Side-chain changes in a nanobody designed against a VapC family toxin

A leucine on a helical surface, with a proline one turn before it and small alanines after it, marks the centre of this binding site. It belongs to the target, a VapC family toxin of a type II toxin-antitoxin system from Verrucomicrobiaceae. All structures, gains and losses described here are computed, not measured.

Target sequence: MSVCADTGFIVKLYLKEANSPQALALLASLSPPIFVTTWHVLEVSNAIQRAVFVGGITPAQASQLLSIFDSDLRNGVFNLVEIDHDAVLELARRLTLNHTPVIGTRSLDVLHVASAIELEATDFVSFDQRQRDAAKAEGLNILP

Starting nanobody sequence: EVQLVESGGGLVQAGGSLRLSCVASGITNVFNAAAWYRQPPGNERDWVATIVEDETFYADSVKGRFTVSRDNAKNTLYLQMNSLEPEDTATYYCWDFKNRIWGQGTLVTVSS

Here is the predicted structure of the unmutated complex.
Amino acid sequence: MSVCADTGFIVKLYLKEANSPQALALLASLSPPIFVTTWHVLEVSNAIQRAVFVGGITPAQASQLLSIFDSDLRNGVFNLVEIDHDAVLELARRLTLNHTPVIGTRSLDVLHVASAIELEATDFVSFDQRQRDAAKAEGLNILP
Amino acid sequence: EVQLVESGGGLVQAGGSLRLSCVASGITNVFNAAAWYRQPPGNERDWVATIVEDETFYADSVKGRFTVSRDNAKNTLYLQMNSLEPEDTATYYCWDFKNRIWGQGTLVTVSS
Repeated sequence: MSVCADTGFIVKLYLKEANSPQALALLASLSPPIFVTTWHVLEVSNAIQRAVFVGGITPAQASQLLSIFDSDLRNGVFNLVEIDHDAVLELARRLTLNHTPVIGTRSLDVLHVASAIELEATDFVSFDQRQRDAAKAEGLNILP
Repeated sequence: EVQLVESGGGLVQAGGSLRLSCVASGITNVFNAAAWYRQPPGNERDWVATIVEDETFYADSVKGRFTVSRDNAKNTLYLQMNSLEPEDTATYYCWDFKNRIWGQGTLVTVSS
């Protein structure tokens, strides 16, 4: 079993949002670690800093959360993997052509699904209905 | 120094009950998000239960038999284990998500 996730799932592990308890429980139940890519690293870092912009946390809290995230990456809480970025972008374009007119997926939505396909994941974790629908249409098992 | 220490393990007959405790020392406000894992002899560590705020989650193998809870005043996480089966034999570990620390483990042996 190999598991990929969207960024929204990972953000819930650091910023308190709806479904954060379910996300932590799901992470705890998975073995081996979820695959993450540099897209996730960028997006999680951005989401934490945007939480400062909107007034949800202080800069000091964001620095602490970023430090914890970096530590989690180093300690193997997630499996940080390299991907063929050009291959993923080409596949994401095909997913957009096939699914976006019906599902309304955005560019980063299809990038995460395409990354999961390129990594040969069996499972995809997302609370976002559009990403769940796109991943299911591509034959991935959806978690939760 | 920060430590989690499990206790309450031991030998119990099938059908019996045990209550495990995990006490945090060296820190406060722990166990807002915490979990129990177990490692059967010769096997990998398996997830058992998670508590986050007031929500609880369980592995299918323990649903209805095990209950995770906490007492914030005592900095203690609990696992009530009922209707124990020989397959529940394992070393049980607690885990705190916030501080990324494991306990030392407590052995539970369930005899037939």

Numbering runs sequentially along each chain, not by an antibody scheme, and residues belong to the nanobody unless marked as the target's. The central leucine, target L24, initially meets V52 of CDR2 and F97 of CDR3. T50, E55 and F57 of CDR2 and the framework residues Y37 and W47 line the same helix. E53 forms a salt bridge with target K16, as R100 does with target D72. Each variant is made from, and compared with, the best design so far, called the working design.

(1) Where V52→I + F57→V is made, predicted affinity falls sharply. V52 originally rests against target P21 and L24, and the F57 ring covers target P21, Q22 and A25. The variant cannot be placed reliably on the target, so crowding at 52 and lost ring coverage at 57 are only possible causes.

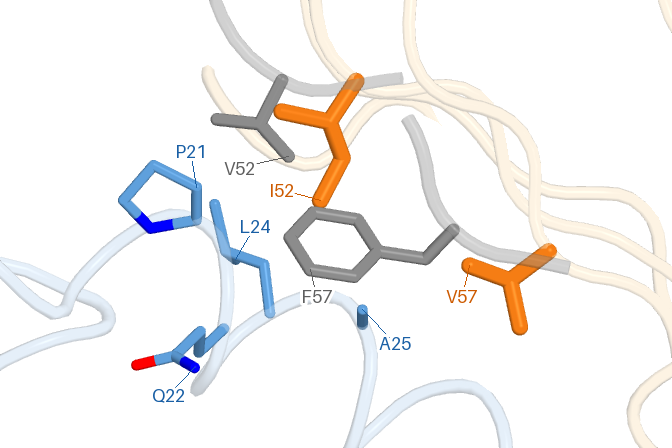
V52→I + F57→V beside target P21, Q22, L24 and A25, with old side chains gray, new ones orange and target residues blue. The close-ups each come from a single predicted structure, whose polar contacts are dashed; the text follows the consensus of the predictions, so the two can differ.

(2) Next to the working design, the V52→T variant is predicted to bind far worse. No dependable complex emerges. Threonine keeps valine's branched shape but swaps a methyl for a hydroxyl, which suggests that the surface of target P21 and L24 needs a nonpolar partner here.

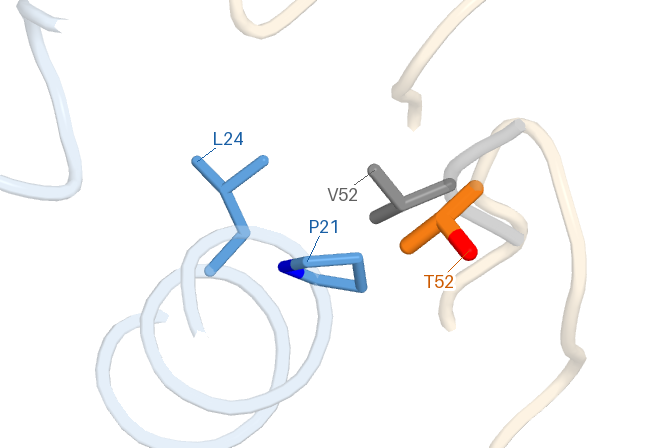
V52→T beside target P21 and L24.

(3) E53→S + R100→K amounts to a large loss in modelled binding. Serine gives up the charge that pairs with target K16, while lysine offers target D72 less reach and fewer hydrogen-bond donors than arginine. Either could matter, and the variant's binding geometry is unresolved.

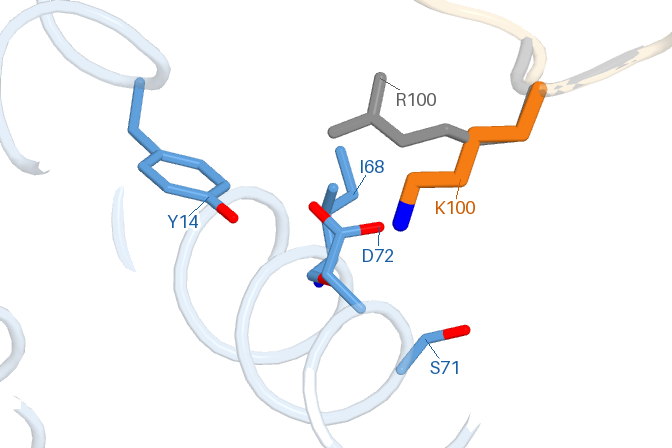
R100→K, overlaid on the earlier design's pose, near target Y14, I68, S71 and D72.

(4) With E53→D, predicted affinity climbs. Aspartate keeps the salt bridge to target K16 with one methylene fewer. The unchanged pairing does not explain the gain, though a shorter side chain may lose less freedom on binding. D53 enters the working design.

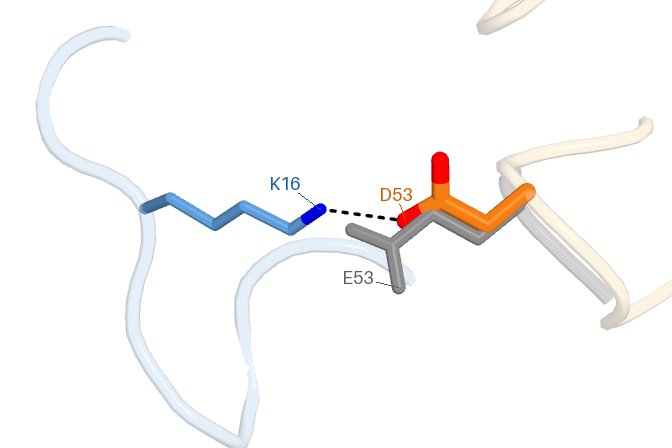
E53→D beside target K16.

(5) The N32→Y + F97→W variant is expected to bind better than the working design. In CDR1, N32 has no stable contact, whereas Y32 grazes target K16. F97 lies against target L24 and A28; the larger W97 meets target L24, L27 and V77 and hydrogen-bonds to the backbone of target L13. An indole supplies both a broad nonpolar face and an NH donor, although its contribution is not isolated here. Both changes are carried forward.

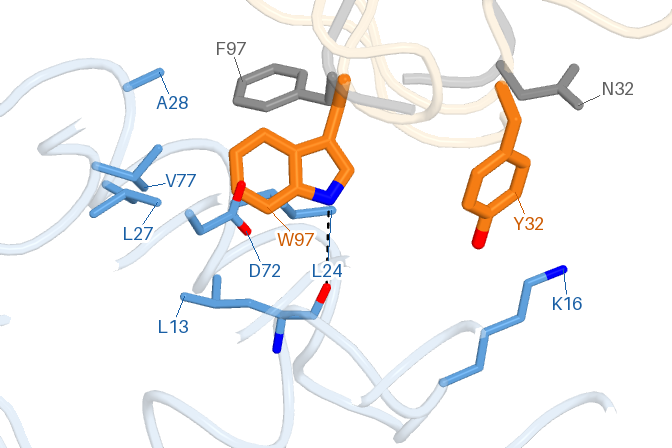
N32→Y + F97→W among target L13, K16, L24, L27, A28 and V77.

(6) By the computed estimate, F57→Y is a large loss for binding. Tyrosine retains the ring contacts with target P21, Q22 and A25 and adds a hydrogen bond to the backbone of target Q22, but W97 loses its bond to target L13. Accommodating the hydroxyl may shift the nanobody, so that a local addition costs an interaction elsewhere.

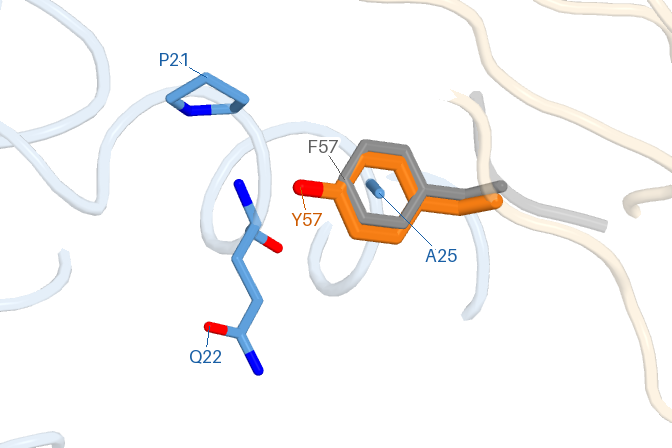
F57→Y beside target P21, Q22 and A25.

(7) Where Y32→W + T50→I + E55→D is introduced, modelled affinity drops steeply. W32 engages target K16 more fully than tyrosine, but I50 only brushes target A25, against which threonine sits. E55 by now both contacts target P21 and hydrogen-bonds to target Q22, whereas D55 scarcely reaches the proline. W47 also loses target A28. A looser hold on the helix is a plausible cause.

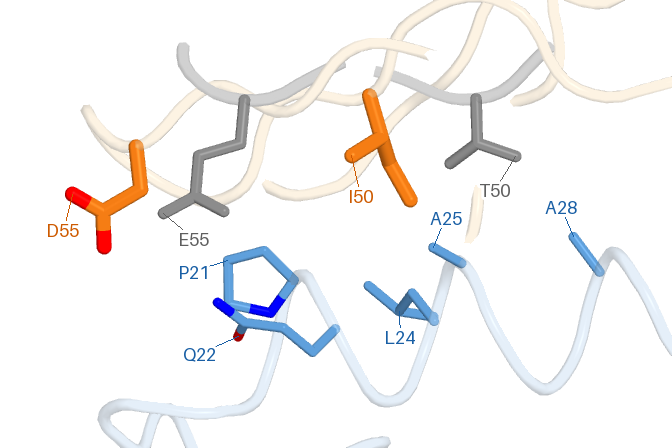
T50→I + E55→D along target P21, Q22, L24, A25 and A28.

(8) Compared with the working design, A33→Y + T50→W + E55→L is predicted to bind far worse. A33 lies at the edge of contact with target L24 and T50 adjoins target A25, so large rings may not fit. Leucine also cannot reproduce the E55 hydrogen bond to target Q22. No trustworthy complex is available to distinguish these explanations.

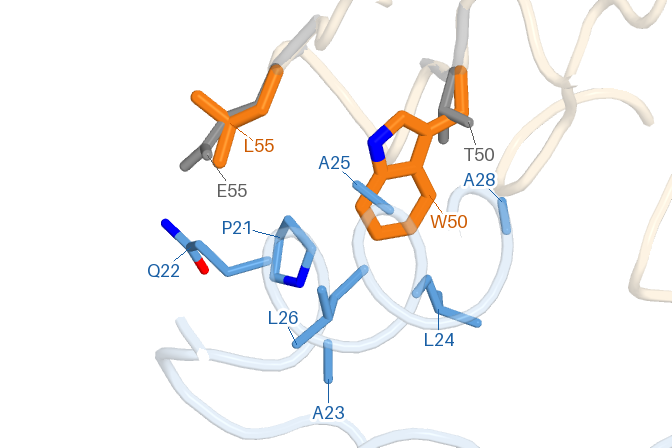
T50→W + E55→L, overlaid on the earlier design's pose, near target P21, Q22, L24, A25 and A28.

(9) Y32→V + T50→I + V52→S registers as a major loss in predicted binding. The original residues reach target K16, A25 and the P21/L24 pair, respectively, but the variant's placement is uncertain. Serine, like threonine in variant 2, makes position 52 polar and is a reasonable suspect.

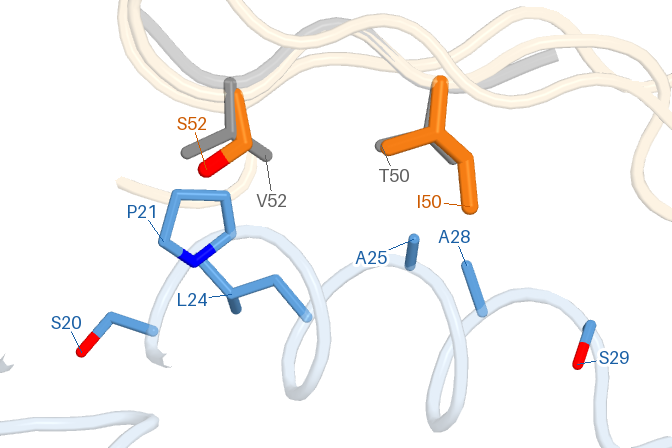
T50→I + V52→S, overlaid on the earlier design's pose, near target P21, L24, A25 and A28.

(10) With A34→I, computed affinity rises. Neither side chain at this CDR1 position makes lasting contact with the target, yet Y32 now settles against target L24. The effect appears indirect, perhaps through isoleucine bracing the loop. I34 is retained.

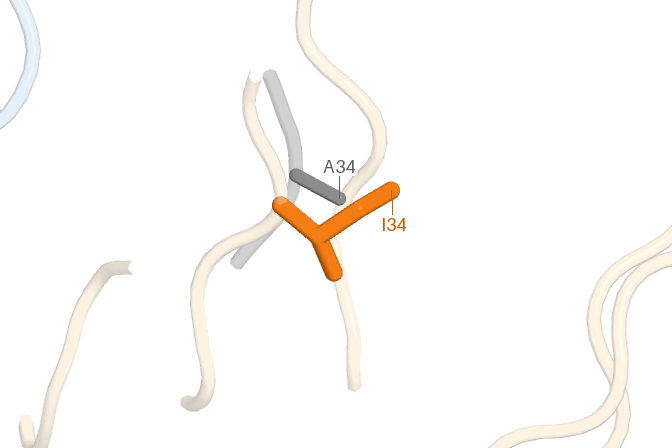
A34→I, with no target residue close enough to be drawn.

(11) Relative to the working design, the F31→G + W97→F variant is expected to bind much worse. Phenylalanine returns to target L24 and A28, giving up target L27, V77 and the backbone bond to target L13. Position 31 has no persistent contact before or after, though glycine could loosen CDR1.

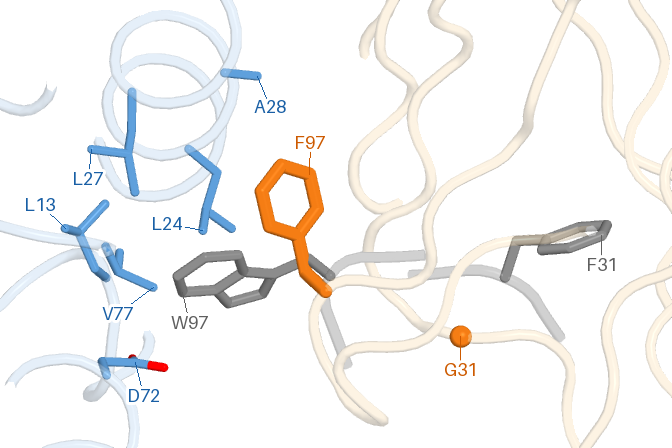
F31→G + W97→F with target L13, L24, L27, A28 and V77.

(12) In the predictions, Y32→Q + W97→F is a large loss for binding. Glutamine does not maintain the tyrosine's contacts with target K16 and L24, and F97 forfeits the same interactions as in variant 11. The shared result points toward a preference for tryptophan, although each variant carries a second change.

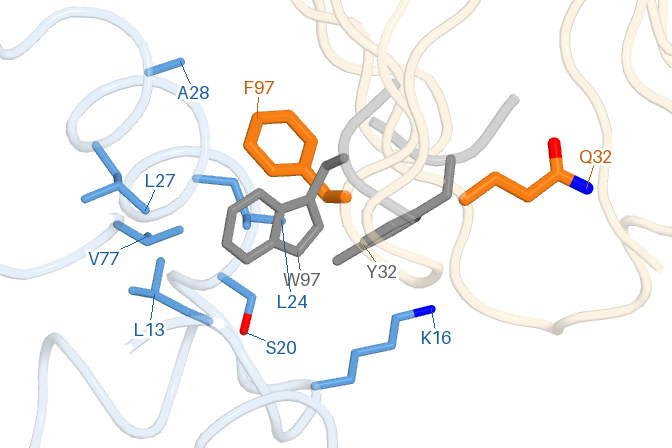
Y32→Q + W97→F among target L13, K16, L24, L27, A28 and V77.

(13) Where V52→F + R100→W is made, predicted affinity plunges. Phenylalanine may be too large for valine's place against target P21 and L24, and tryptophan cannot form the salt bridge with target D72. The variant has no well-defined bound arrangement in which to check either idea.

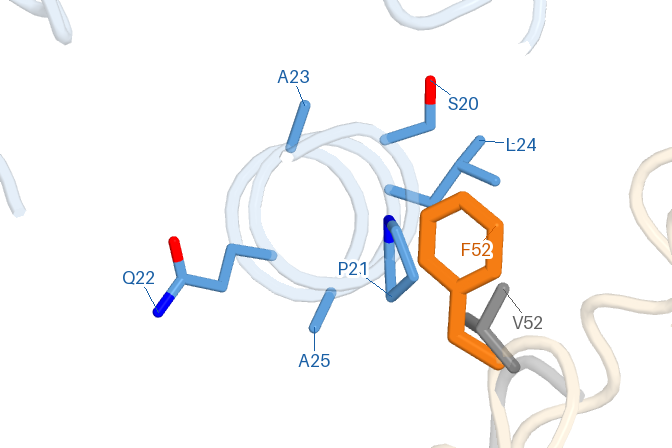
V52→F, overlaid on the earlier design's pose, near target S20, P21, L24 and A25.

(14) Next to the working design, the T50→I + E55→V + K98→Q variant is modelled to bind better. I50 keeps threonine's contact with target A25 and adds target L24, while V55 takes glutamate's place against target P21. Position 98 makes no stable contact either way. Better nonpolar coverage of the helix may outweigh the D53 salt bridge to target K16, which is lost. T50→I also occurs in variants 7 and 9, so its value may depend on, or be masked by, accompanying changes. All three changes are kept.

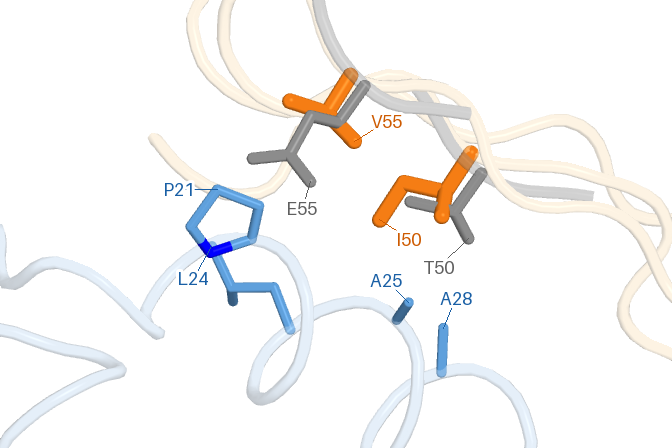
T50→I + E55→V beside target P21, L24, A25 and A28.

(15) Y32→G comes out as a loss for predicted binding. Removing the ring eliminates its contacts with target K16 and L24. D53 regains its salt bridge to target K16, but this apparently does not make up for the missing ring or a more flexible loop. Y32 stays.

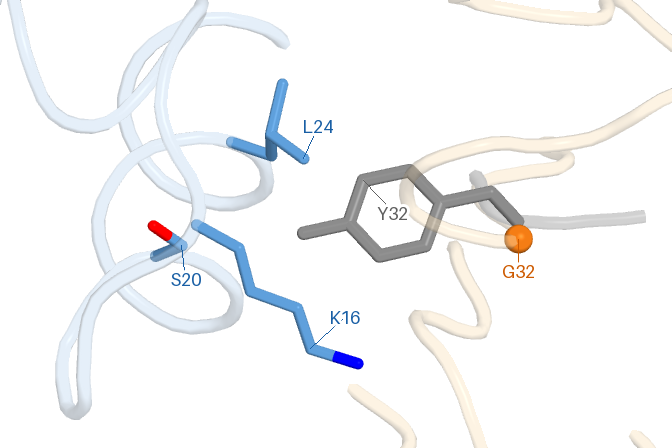
Y32→G beside target K16, S20 and L24.

The best design overall is variant 14, which carries N32→Y + A34→I + T50→I + E53→D + E55→V + F97→W + K98→Q. Its interface is modelled with confidence, and it is predicted to bind far better than the starting nanobody.

Final sequence: EVQLVESGGGLVQAGGSLRLSCVASGITNVFYAIAWYRQPPGNERDWVAIIVDDVTFYADSVKGRFTVSRDNAKNTLYLQMNSLEPEDTATYYCWDWQNRIWGQGTLVTVSS

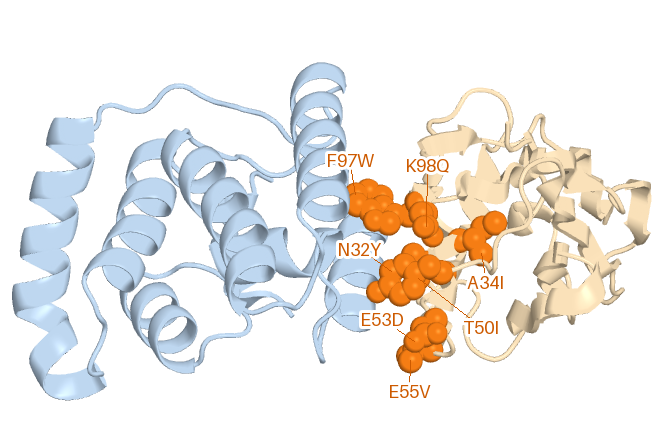
The whole final complex, with the target pale blue, the nanobody pale orange and side chains that differ from the start as orange spheres.

The predictions favor a close-fitting nonpolar surface over target P21, L24 and A25, with compact branched side chains at 50, 52 and 55 and phenylalanine at 57. They favor tryptophan at 97, reaching target L27, V77 and the L13 backbone, and tyrosine at 32, seemingly supported by isoleucine at 34. Y37 and W47, never varied, hold the region around target A28. R100 retains its pairing with target D72 but is never changed alone. Aspartate is preferred to glutamate at 53, although its salt bridge appears dispensable. The clearest things to avoid are threonine at 52, tyrosine at 57 and glycine at 32. Bulky aromatics at 33, 50 or 52 also look unfavorable, though only on the evidence of combined changes.